The target is a 15-hydroxyprostaglandin dehydrogenase [NAD(+)]-like protein from Pomacea canaliculata.

Target sequence: MRRDRGGRGGVIINVASRAGTHIYSFLPTYSASKHAVVGFTTSLAMGPDQRNHGVRWCCLCPDAIQTSAASNKDLTSHPELAKQYVQKHGAMPISQVVQAVMKLIRDPDNNCAILEVSHEKGARYLRRQVVDRDDVSDVEVVDTY

Starting minibinder sequence: SSDEPHVEVVKYDDDGPGPVLTIELDEVDEDSLELRVITPDGEEERVIIDKDDLGNRDIIIVV

This is the structural model for those sequences.
């Protein structure tokens, strides 16, 4: 895969969740695991061994999906809050997830990307600051959307 | 080594909850791949991908 080792470049997509970048009070264990996926992927993507080798490391962060209600019931001790979330914000068709995967594959300069996909907002890249060198300025820290 | 792009879906081996989605990526013919996204309930959506649209790049999806 890596071009400096005779590979042709490529993309690696780690599937996380919007619960890996946002606070979902009814999903503490699930959210913890998905935050780890996002943190691992983005840190590795910006690491000194990866950035210059033609490989893009990306996270896909889906929100609620139609016809996956069983997965939400198994992930929370508060199924009523999960139901309220879906009633308020909607659930997306699977076709939106497919199109988000295709977007990650096709976009050429999206290394370290976090792509959120949801019923309300579609597919949107989420920005994060890299804090490891002179190219970082202090910023007010808020949850990003 | 082959001149065909490598495409693969890798599952996490972790202690957390299982994956919410199944993703399959299969060669359909010499020129085409099929991406399928499948819910735990068995509902799925698919798209056919022309390999020429991907160039010679490798694709790995980790679920």
């Amino acid at each position: 895969m890596r071009r400096d080792r005779g590979g042709r470049g490529g993309v690696i997509i780690n599937v996380a969740s919007r619960a890996g970048t946002h606070i979902y009070s009814f999903l503490p264990t699930y959210s913890a695991s998905k935050h780890a996926v996002v943190g691992f992927t983005t840190s590795l993507a910006m690491g000194p061994d990866q950035r210059n080798h033609g490989v893009r490391w990306c996270c896909l962060c889906p929100d609620a999906i139609q016809t996956s209600a069983a997965s939400n019931k198994d992930l929370t001790s508060h199924p009523e809050l999960a139901k309220q979330y879906v009633q308020k914000h909607g659930a997306m068709p699977i076709s939106q997830v497919v199109q988000a995967v295709m977007k990650l594959i096709r976009d050429p300069d999206n290394n370290c990307a976090i792509l959120e996909v949801s019923h309300e907002k579609g597919a949107r890249y989420l920005r994060r600051q890299v804090v490891d060198r002179d190219d970082v300025s202090d910023v007010e820290v808020v949850d990003t959307y | 080594s082959s001149d065909e792009p490598h495409v693969e879906v890798v599952k996490y081996d972790d202690d957390g909850p299982g994956p919410v989605l199944t993703i399959e990526l299969d060669e359909v013919d010499e020129d085409s791949l099929e991406l399928r996204v499948i819910t735990p309930d068995g509902e799925e959506e698919r798209v056919i991908i022309d390999k020429d649209d991907l160039g010679n790049r490798d694709i790995i999806i980790v679920v």

Every structure and binding outcome here comes from computation, not measurement.

What is the predicted binding verdict on N56G? The binder's Asn56, in a loop, rests against target Arg8 and hydrogen-bonds to it through its backbone.

Result: Favorable, with stronger binding predicted. Gly56 only grazes Arg8, while binder Asp58 gains a hydrogen bond to the backbone of target Met1. The asparagine's contacts seem dispensable. N56G enters the parent sequence, the best design so far, on which each new step builds.

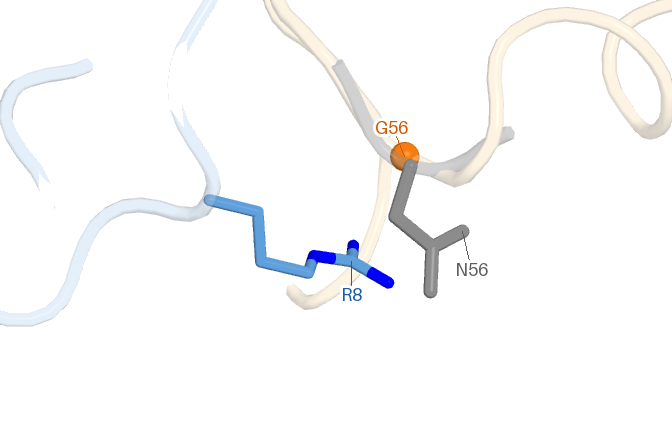
N56G beside target Arg8, with the old side chain in gray, the new one in orange and target residues in blue. Each close-up shows one of several predicted models, with close polar atoms joined by dashes; the description keeps to bonds found in a majority of the models.

What happens to modelled binding when the binder carries E44D? Glu44, on the binder's fourth strand, only brushes target Ile94.

Result: Predicted binding stays about level. Asp44 is just as peripheral, so shortening it probably matters little. The parent sequence is unchanged.

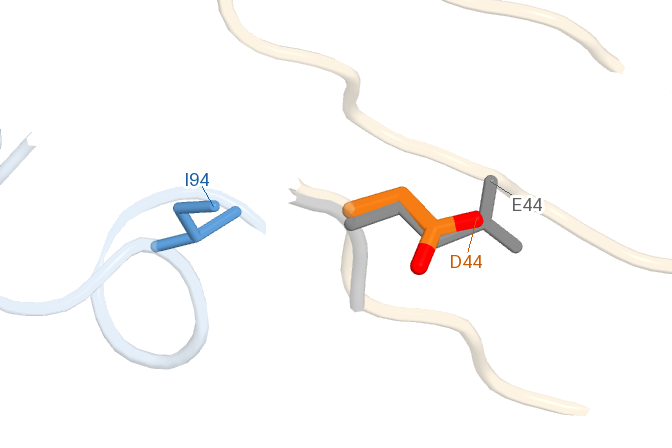
E44D near target Ile94.

Are D41S, E45Q and G56V together expected to increase affinity? In the binder, Asp41 skims target Thr67 and Ser68, Glu45 lies against the helix bearing target Ile94, Ser95 and Val98, and Gly56 grazes target Arg8.

Result: No; no real change is expected. Gln45 keeps the same partners, Ser41 remains marginal and Val56 meets target Gly9 and Gly10. The effects may be small or may cancel, and none of the mutations is kept.

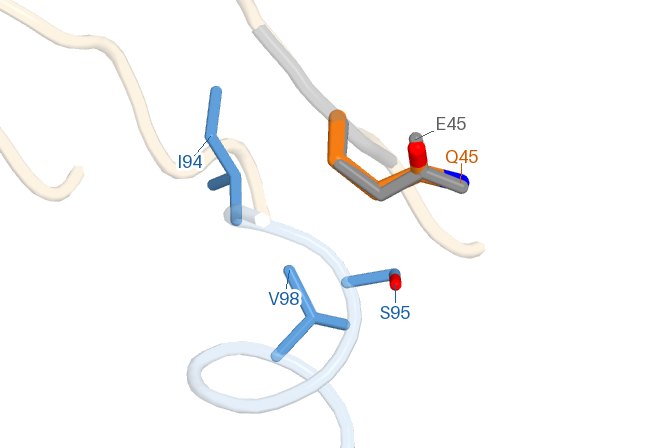
E45Q against target Ile94, Ser95 and Val98.

Is the I49V variant predicted to bind more strongly? Ile49, on the binder's fourth strand, packs against target Met102.

Result: No, it is predicted to bind more weakly. Val49 still reaches Met102, but with one carbon fewer it probably covers that hydrophobic side chain less well. Ile49 stays.

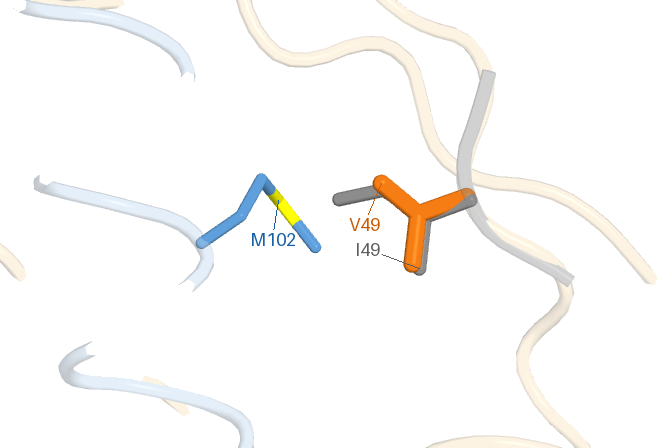
I49V beside target Met102.

Is the pair V20D and E45S expected to enhance or reduce affinity? The binder's loop residue Val20 touches target Tyr30, and its Glu45 sits on target Ile94, Ser95 and Val98.

Result: It is expected to be enhancing. Asp20 hardly reaches Tyr30, while Ser45 retains all its helix partners. Binder Asp3 gains a salt bridge to target Arg8, and binder Asp41 a hydrogen bond to the backbone of target Ser68. A small, uncharged residue may suit the largely hydrophobic helix face, though neither mutation can be credited alone. Both are carried forward.

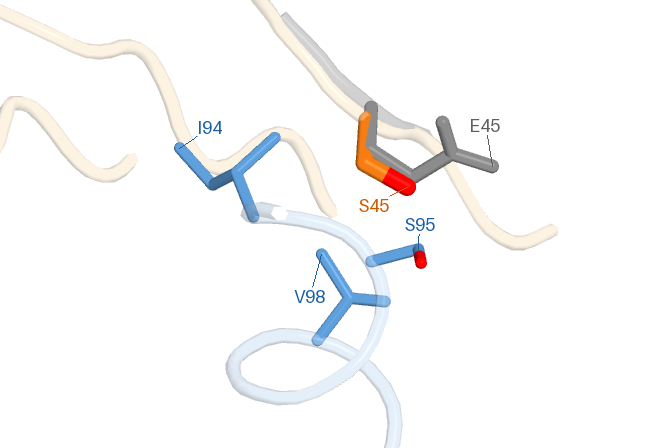
E45S facing target Ile94, Ser95 and Val98.

What verdict does the prediction give on P40N with S45V? Binder Pro40, in a loop, has no lasting target contact, and Ser45 lies on the target's Ile94 helix.

Result: Unfavorable, with much weaker binding predicted. Asn40 grazes target Ser71 and Val45 keeps serine's partners, but the binder loses Val47's contact with target Met102 and Asp3's salt bridge. Valine branches close to the backbone and may sit awkwardly here, or the proline's loss may alter the loop. Both are dropped.

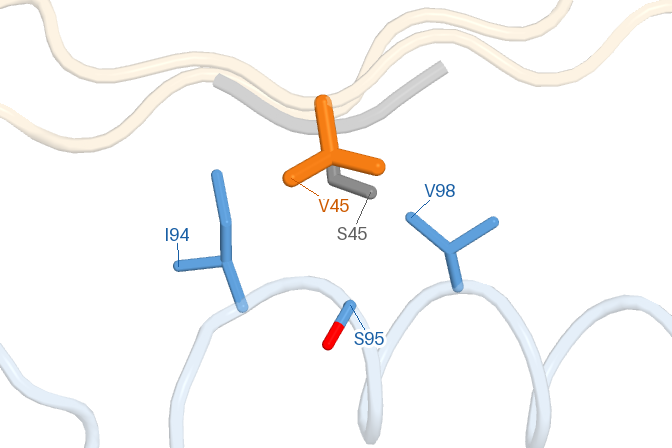
S45V against target Ile94, Ser95 and Val98.

How does predicted binding respond to D3Y, E44H, D58A and V62I? Binder Asp3 forms a salt bridge with target Arg8, and Glu44 brushes target Ile94. Asp58 and Val62 belong to the binder's fifth strand, which pairs backbone to backbone with the target from Gly9 to Val15.

Result: Binding probably deteriorates. Tyr3 loses touch with the target and His44 stays peripheral. The strand pairing survives, with Ile62 also reaching target Ile12. Removing acidic residues from around the target's arginine-rich N-terminus may contribute. The parent sequence stands.

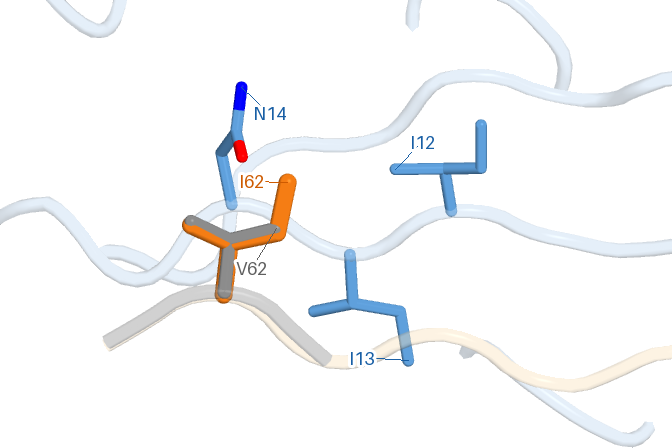
V62I beside target Ile12, Ile13 and Asn14.

Is an increase in affinity expected from D20N, I23V, S45M and I60F? Binder Asp20 and Ile23 lightly touch target Tyr30 and Val15, respectively, and Ser45 meets the Ile94 helix. Ile60, in the paired strand, packs on target Met1 and Ile12.

Result: No; a large decrease is expected. The model cannot place the binder reliably, so there are no contacts to interpret. A bulky ring at position 60 might disturb the pairing, but that is conjecture. All are discarded.

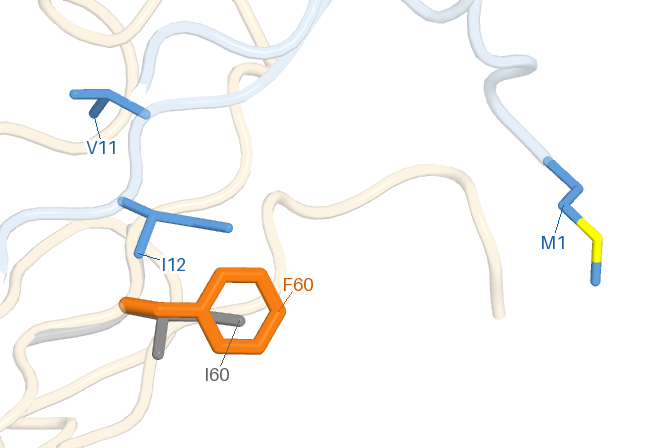
I60F with target Met1, Val11 and Ile12.

Is a variant with D20N, D41S, E43R and E44R predicted to bind more tightly? Binder Asp41 hydrogen-bonds to the backbone of target Ser68. Asp20 has only glancing contact with target Tyr30, as do Glu43 and Glu44 with target Ile94.

Result: No, it appears in the model to bind far more weakly. Ser41 loses the hydrogen bond, and the other new residues merely skim the surface. That lost bond or the large shift toward positive charge could be responsible. Nothing is kept.

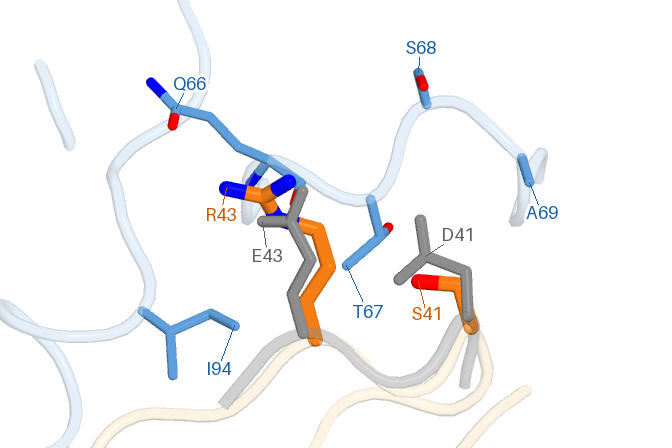
D41S and E43R near target Gln66, Thr67, Ser68, Ala69 and Ile94.

Should we expect P17Y, V47A and R57E to enhance affinity or reduce it? Binder Pro17 grazes target Ser33, and Val47 packs on target Val98 and Met102. Binder Arg57 touches target Gly9 and lies close to the like charge of target Arg56.

Result: Enhancement is expected. Glu57 forms a salt bridge with Arg56, Tyr17 settles on target Thr29, and Ala47 keeps only Met102. Turning repulsion into attraction is a plausible reason, although it is not tested alone. All three join the parent sequence, despite the loss of binder Asp3's salt bridge.

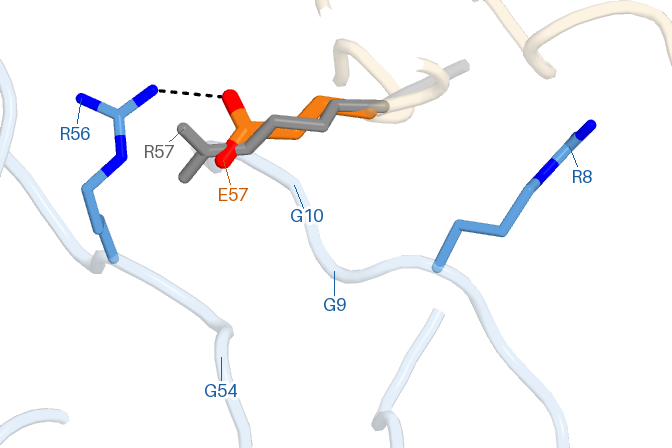
R57E among target Arg8, Gly9, Gly10, Gly54 and Arg56.

What is the computed verdict on L35F, V37F and I60M? On the binder's third strand, Leu35 contacts target Val101 and Met102, and Val37 contacts target Ile94, Val97 and Val98. Binder Ile60 packs on target Met1 and Ile12.

Result: Unfavorable, with far weaker binding predicted. Phe37 adds Val101, but Phe35 loses its hold on the target and Met60 keeps only its backbone bonds. Binder Ser45 also leaves target Val98. The rings may be too large for this closely fitted helix face. The set is rejected.

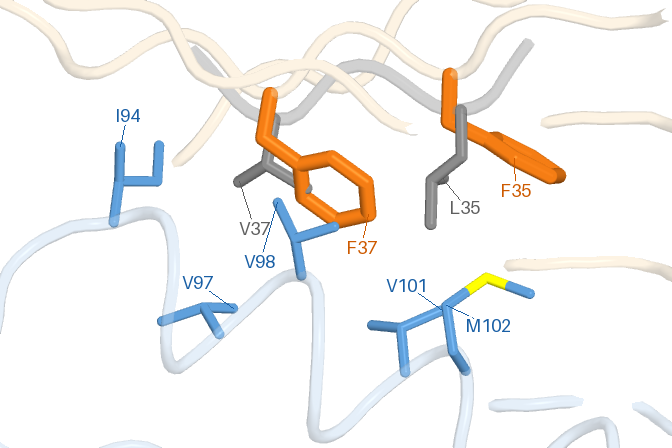
V37F and L35F facing target Ile94, Val97, Val98, Val101 and Met102.

What happens to predicted binding with G18P, L21F, D29N and V62T? The binder's loop residues Gly18 and Leu21 respectively graze target Leu75 and pack on target Ile65. Binder Asp29 makes no stable contact, and Val62 rests on target Asn14.

Result: Binding probably improves. Phe21 reaches target Val15, Pro62, Ile65, Ile94 and Val97, suggesting a hydrophobic pocket that leucine leaves underfilled. Thr62 retains the strand pairing and hydrogen-bonds to Asn14, and binder Tyr12 gains a bond to the backbone of target Val15. Pro18 and Asn29 touch little or nothing. The four share the credit and are carried forward.

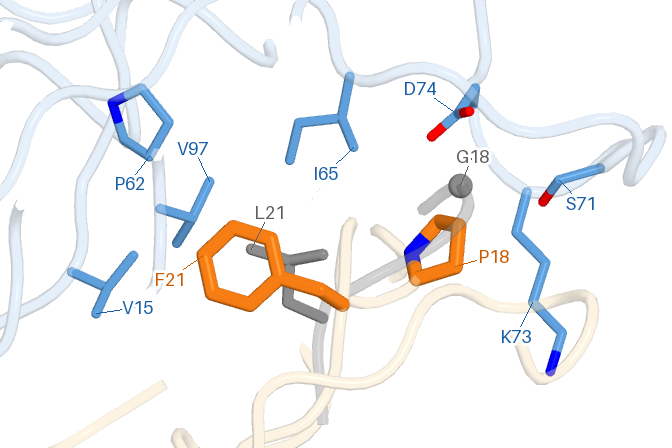
L21F and G18P with target Val15, Pro62, Ile65, Ser71, Lys73, Asp74 and Val97.

Are F21S, I60K, I61V and T62R expected to raise affinity? Binder Phe21 occupies the hydrophobic pocket, while Ile60, Ile61 and Thr62 run along the paired strand, touching target Met1, Ile13 and Asn14 in turn.

Result: No; a steep decrease is expected, and no dependable bound arrangement emerges. Emptying the pocket and putting long, charged side chains against a mostly hydrophobic strand are both plausible causes. The parent sequence is retained.

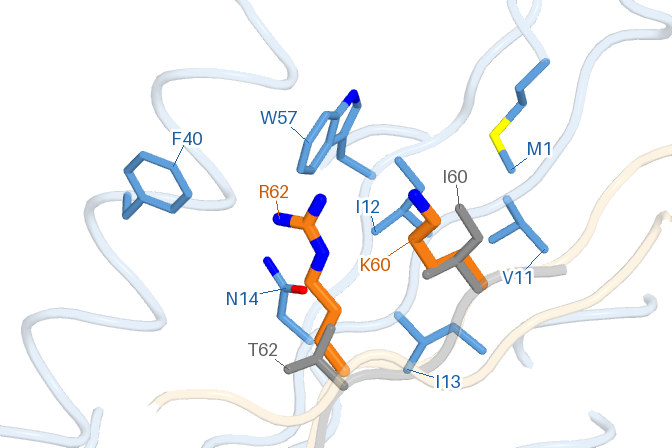
T62R and I60K with target Met1, Val11, Ile12, Ile13, Asn14, Phe40 and Trp57.

Does the model have the D41S and I61T variant binding more strongly? Binder Asp41 now hydrogen-bonds to target Thr67 and Ser68 and touches Ala69, while binder Ile61 packs on target Ile13.

Result: No, its predicted binding is weaker. Neither new residue holds a contact, and the binder shifts on the target. D41S is tolerated in the earlier set, where Asp41 hardly touches the target, so any cost probably depends on its having bonds to lose. The more polar Thr61 may also suit Ile13 poorly. Neither is kept.

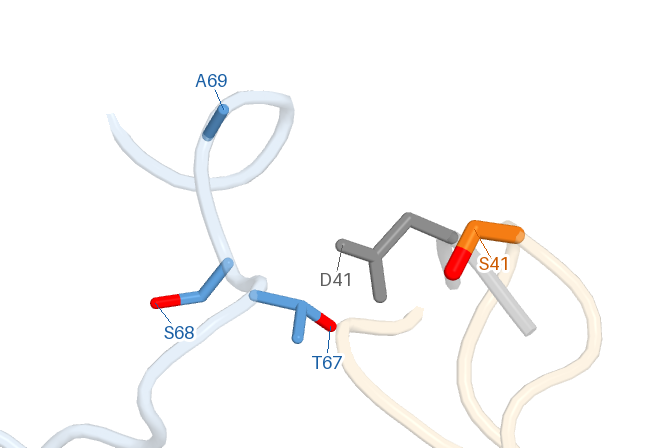
D41S beside target Thr67, Ser68 and Ala69.

Is the set P18R, P40Y, E44V and S45M expected to be affinity-enhancing or affinity-reducing? Binder Pro18 skims target Ser71, Pro40 skims target Thr67 and Ala69, and Glu44 brushes target Ile94. Ser45 lies on the Ile94 helix.

Result: It is expected to be neither. Arg18 bonds to target Asn72 through its backbone, Tyr40 makes no lasting contact, and Val44 stays marginal. Met45 keeps serine's partners, so position 45 can apparently accept a longer, flexible side chain. The parent sequence is unchanged.

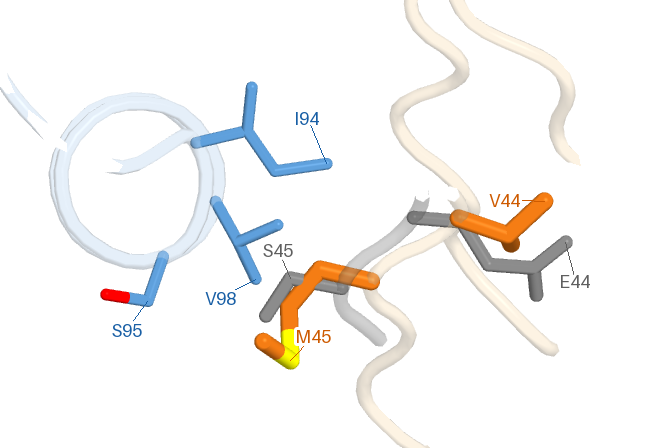
S45M and E44V near target Ile94, Ser95 and Val98.

What is the predicted verdict on Y12W, Y17W and P40R? Binder Tyr12 touches target Val37 and bonds to the backbone of target Val15. Binder Tyr17 lies on target Thr29 and Tyr30, and Pro40 skims target Thr67 and Ala69.

Result: Indifferent, with no real change predicted. Trp12 keeps the bond, Trp17 spreads onto target Leu27, Asn72 and Leu75, and Arg40 hydrogen-bonds to target Ala70 and Asn72. Binder Asp20, however, loses a hydrogen bond it has formed with target Tyr30. More contacts need not mean stronger predicted binding, and the set is left behind.

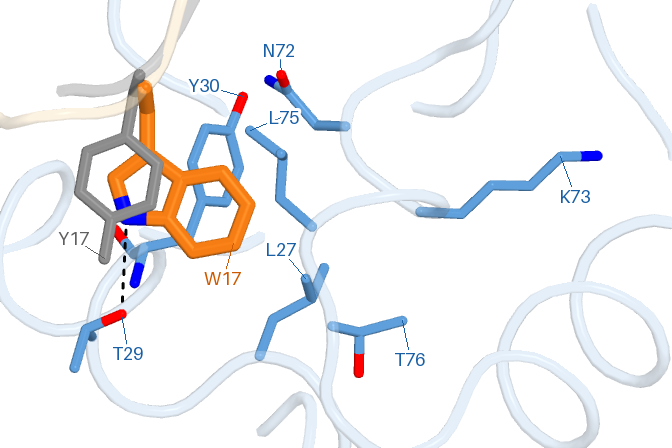
Y17W among target Leu27, Thr29, Tyr30, Asn72, Lys73, Leu75 and Thr76.

What becomes of modelled binding when the binder carries S2I, E44V, I48L and D50Y? Binder Ser2 grazes target Arg8, Glu44 grazes target Ile94, and Ile48 grazes target Met102 and Arg106. Binder Asp50 has no stable contact.

Result: Predicted binding improves. Ile2 and Tyr50 hold no contact, and Val44 and Leu48 remain marginal. Binder Glu43 gains packing on target Ile94, while Glu57 loses a salt bridge to target Arg3. These contacts do not explain the gain. All four mutations are kept.

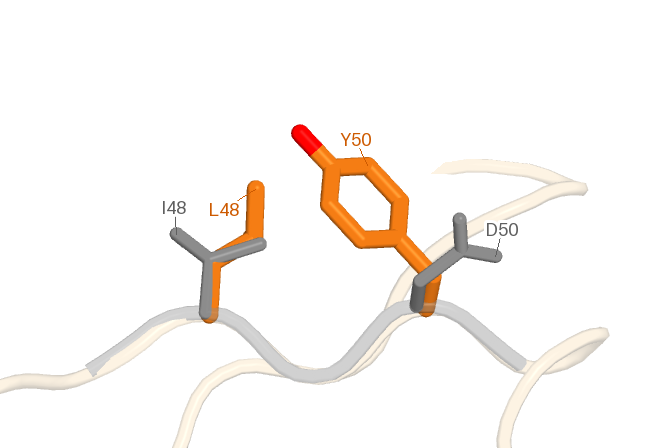
I48L and D50Y, with no target residue close enough to be drawn.

This design is the best overall, with a confidently modelled interface and far stronger predicted binding than the start.

Final sequence: SIDEPHVEVVKYDDDGYPPDFTIELDEVNEDSLELRVITPDGEVSRALIYKDDLGGEDIIITV

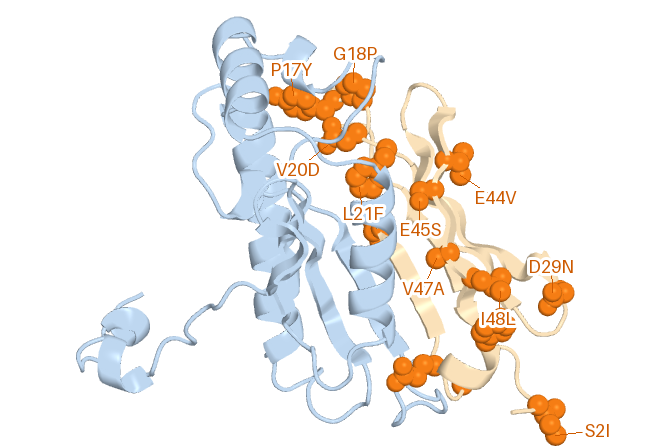
The final complex, with the target in pale blue, the binder in pale orange and side chains that differ from the start as orange spheres.

For this target, the predictions favor a binder strand, residues 58 to 62, paired with target Gly9 to Val15. It carries isoleucines at 59 to 61, a threonine at 62 for target Asn14, and an acidic residue just before it at 57 for target Arg56. Against the target helix from Ile94 to Met102, they favor aliphatic Leu35, Val37 and Ile49, with small residues at 45 and 47. The binder's loops supply Phe21 for the hydrophobic pocket, aromatic rings at 12 and 17, Asp20 for target Tyr30, and Asp41 for target Thr67 and Ser68.

The predictions disfavor shortening Ile49. They also disfavor sets of mutations that put rings at 35 and 37, place valine at 45, replace Ile60 or Ile61, empty the Phe21 pocket, or strip several acidic residues at once, although those combined steps cannot assign blame to any single mutation.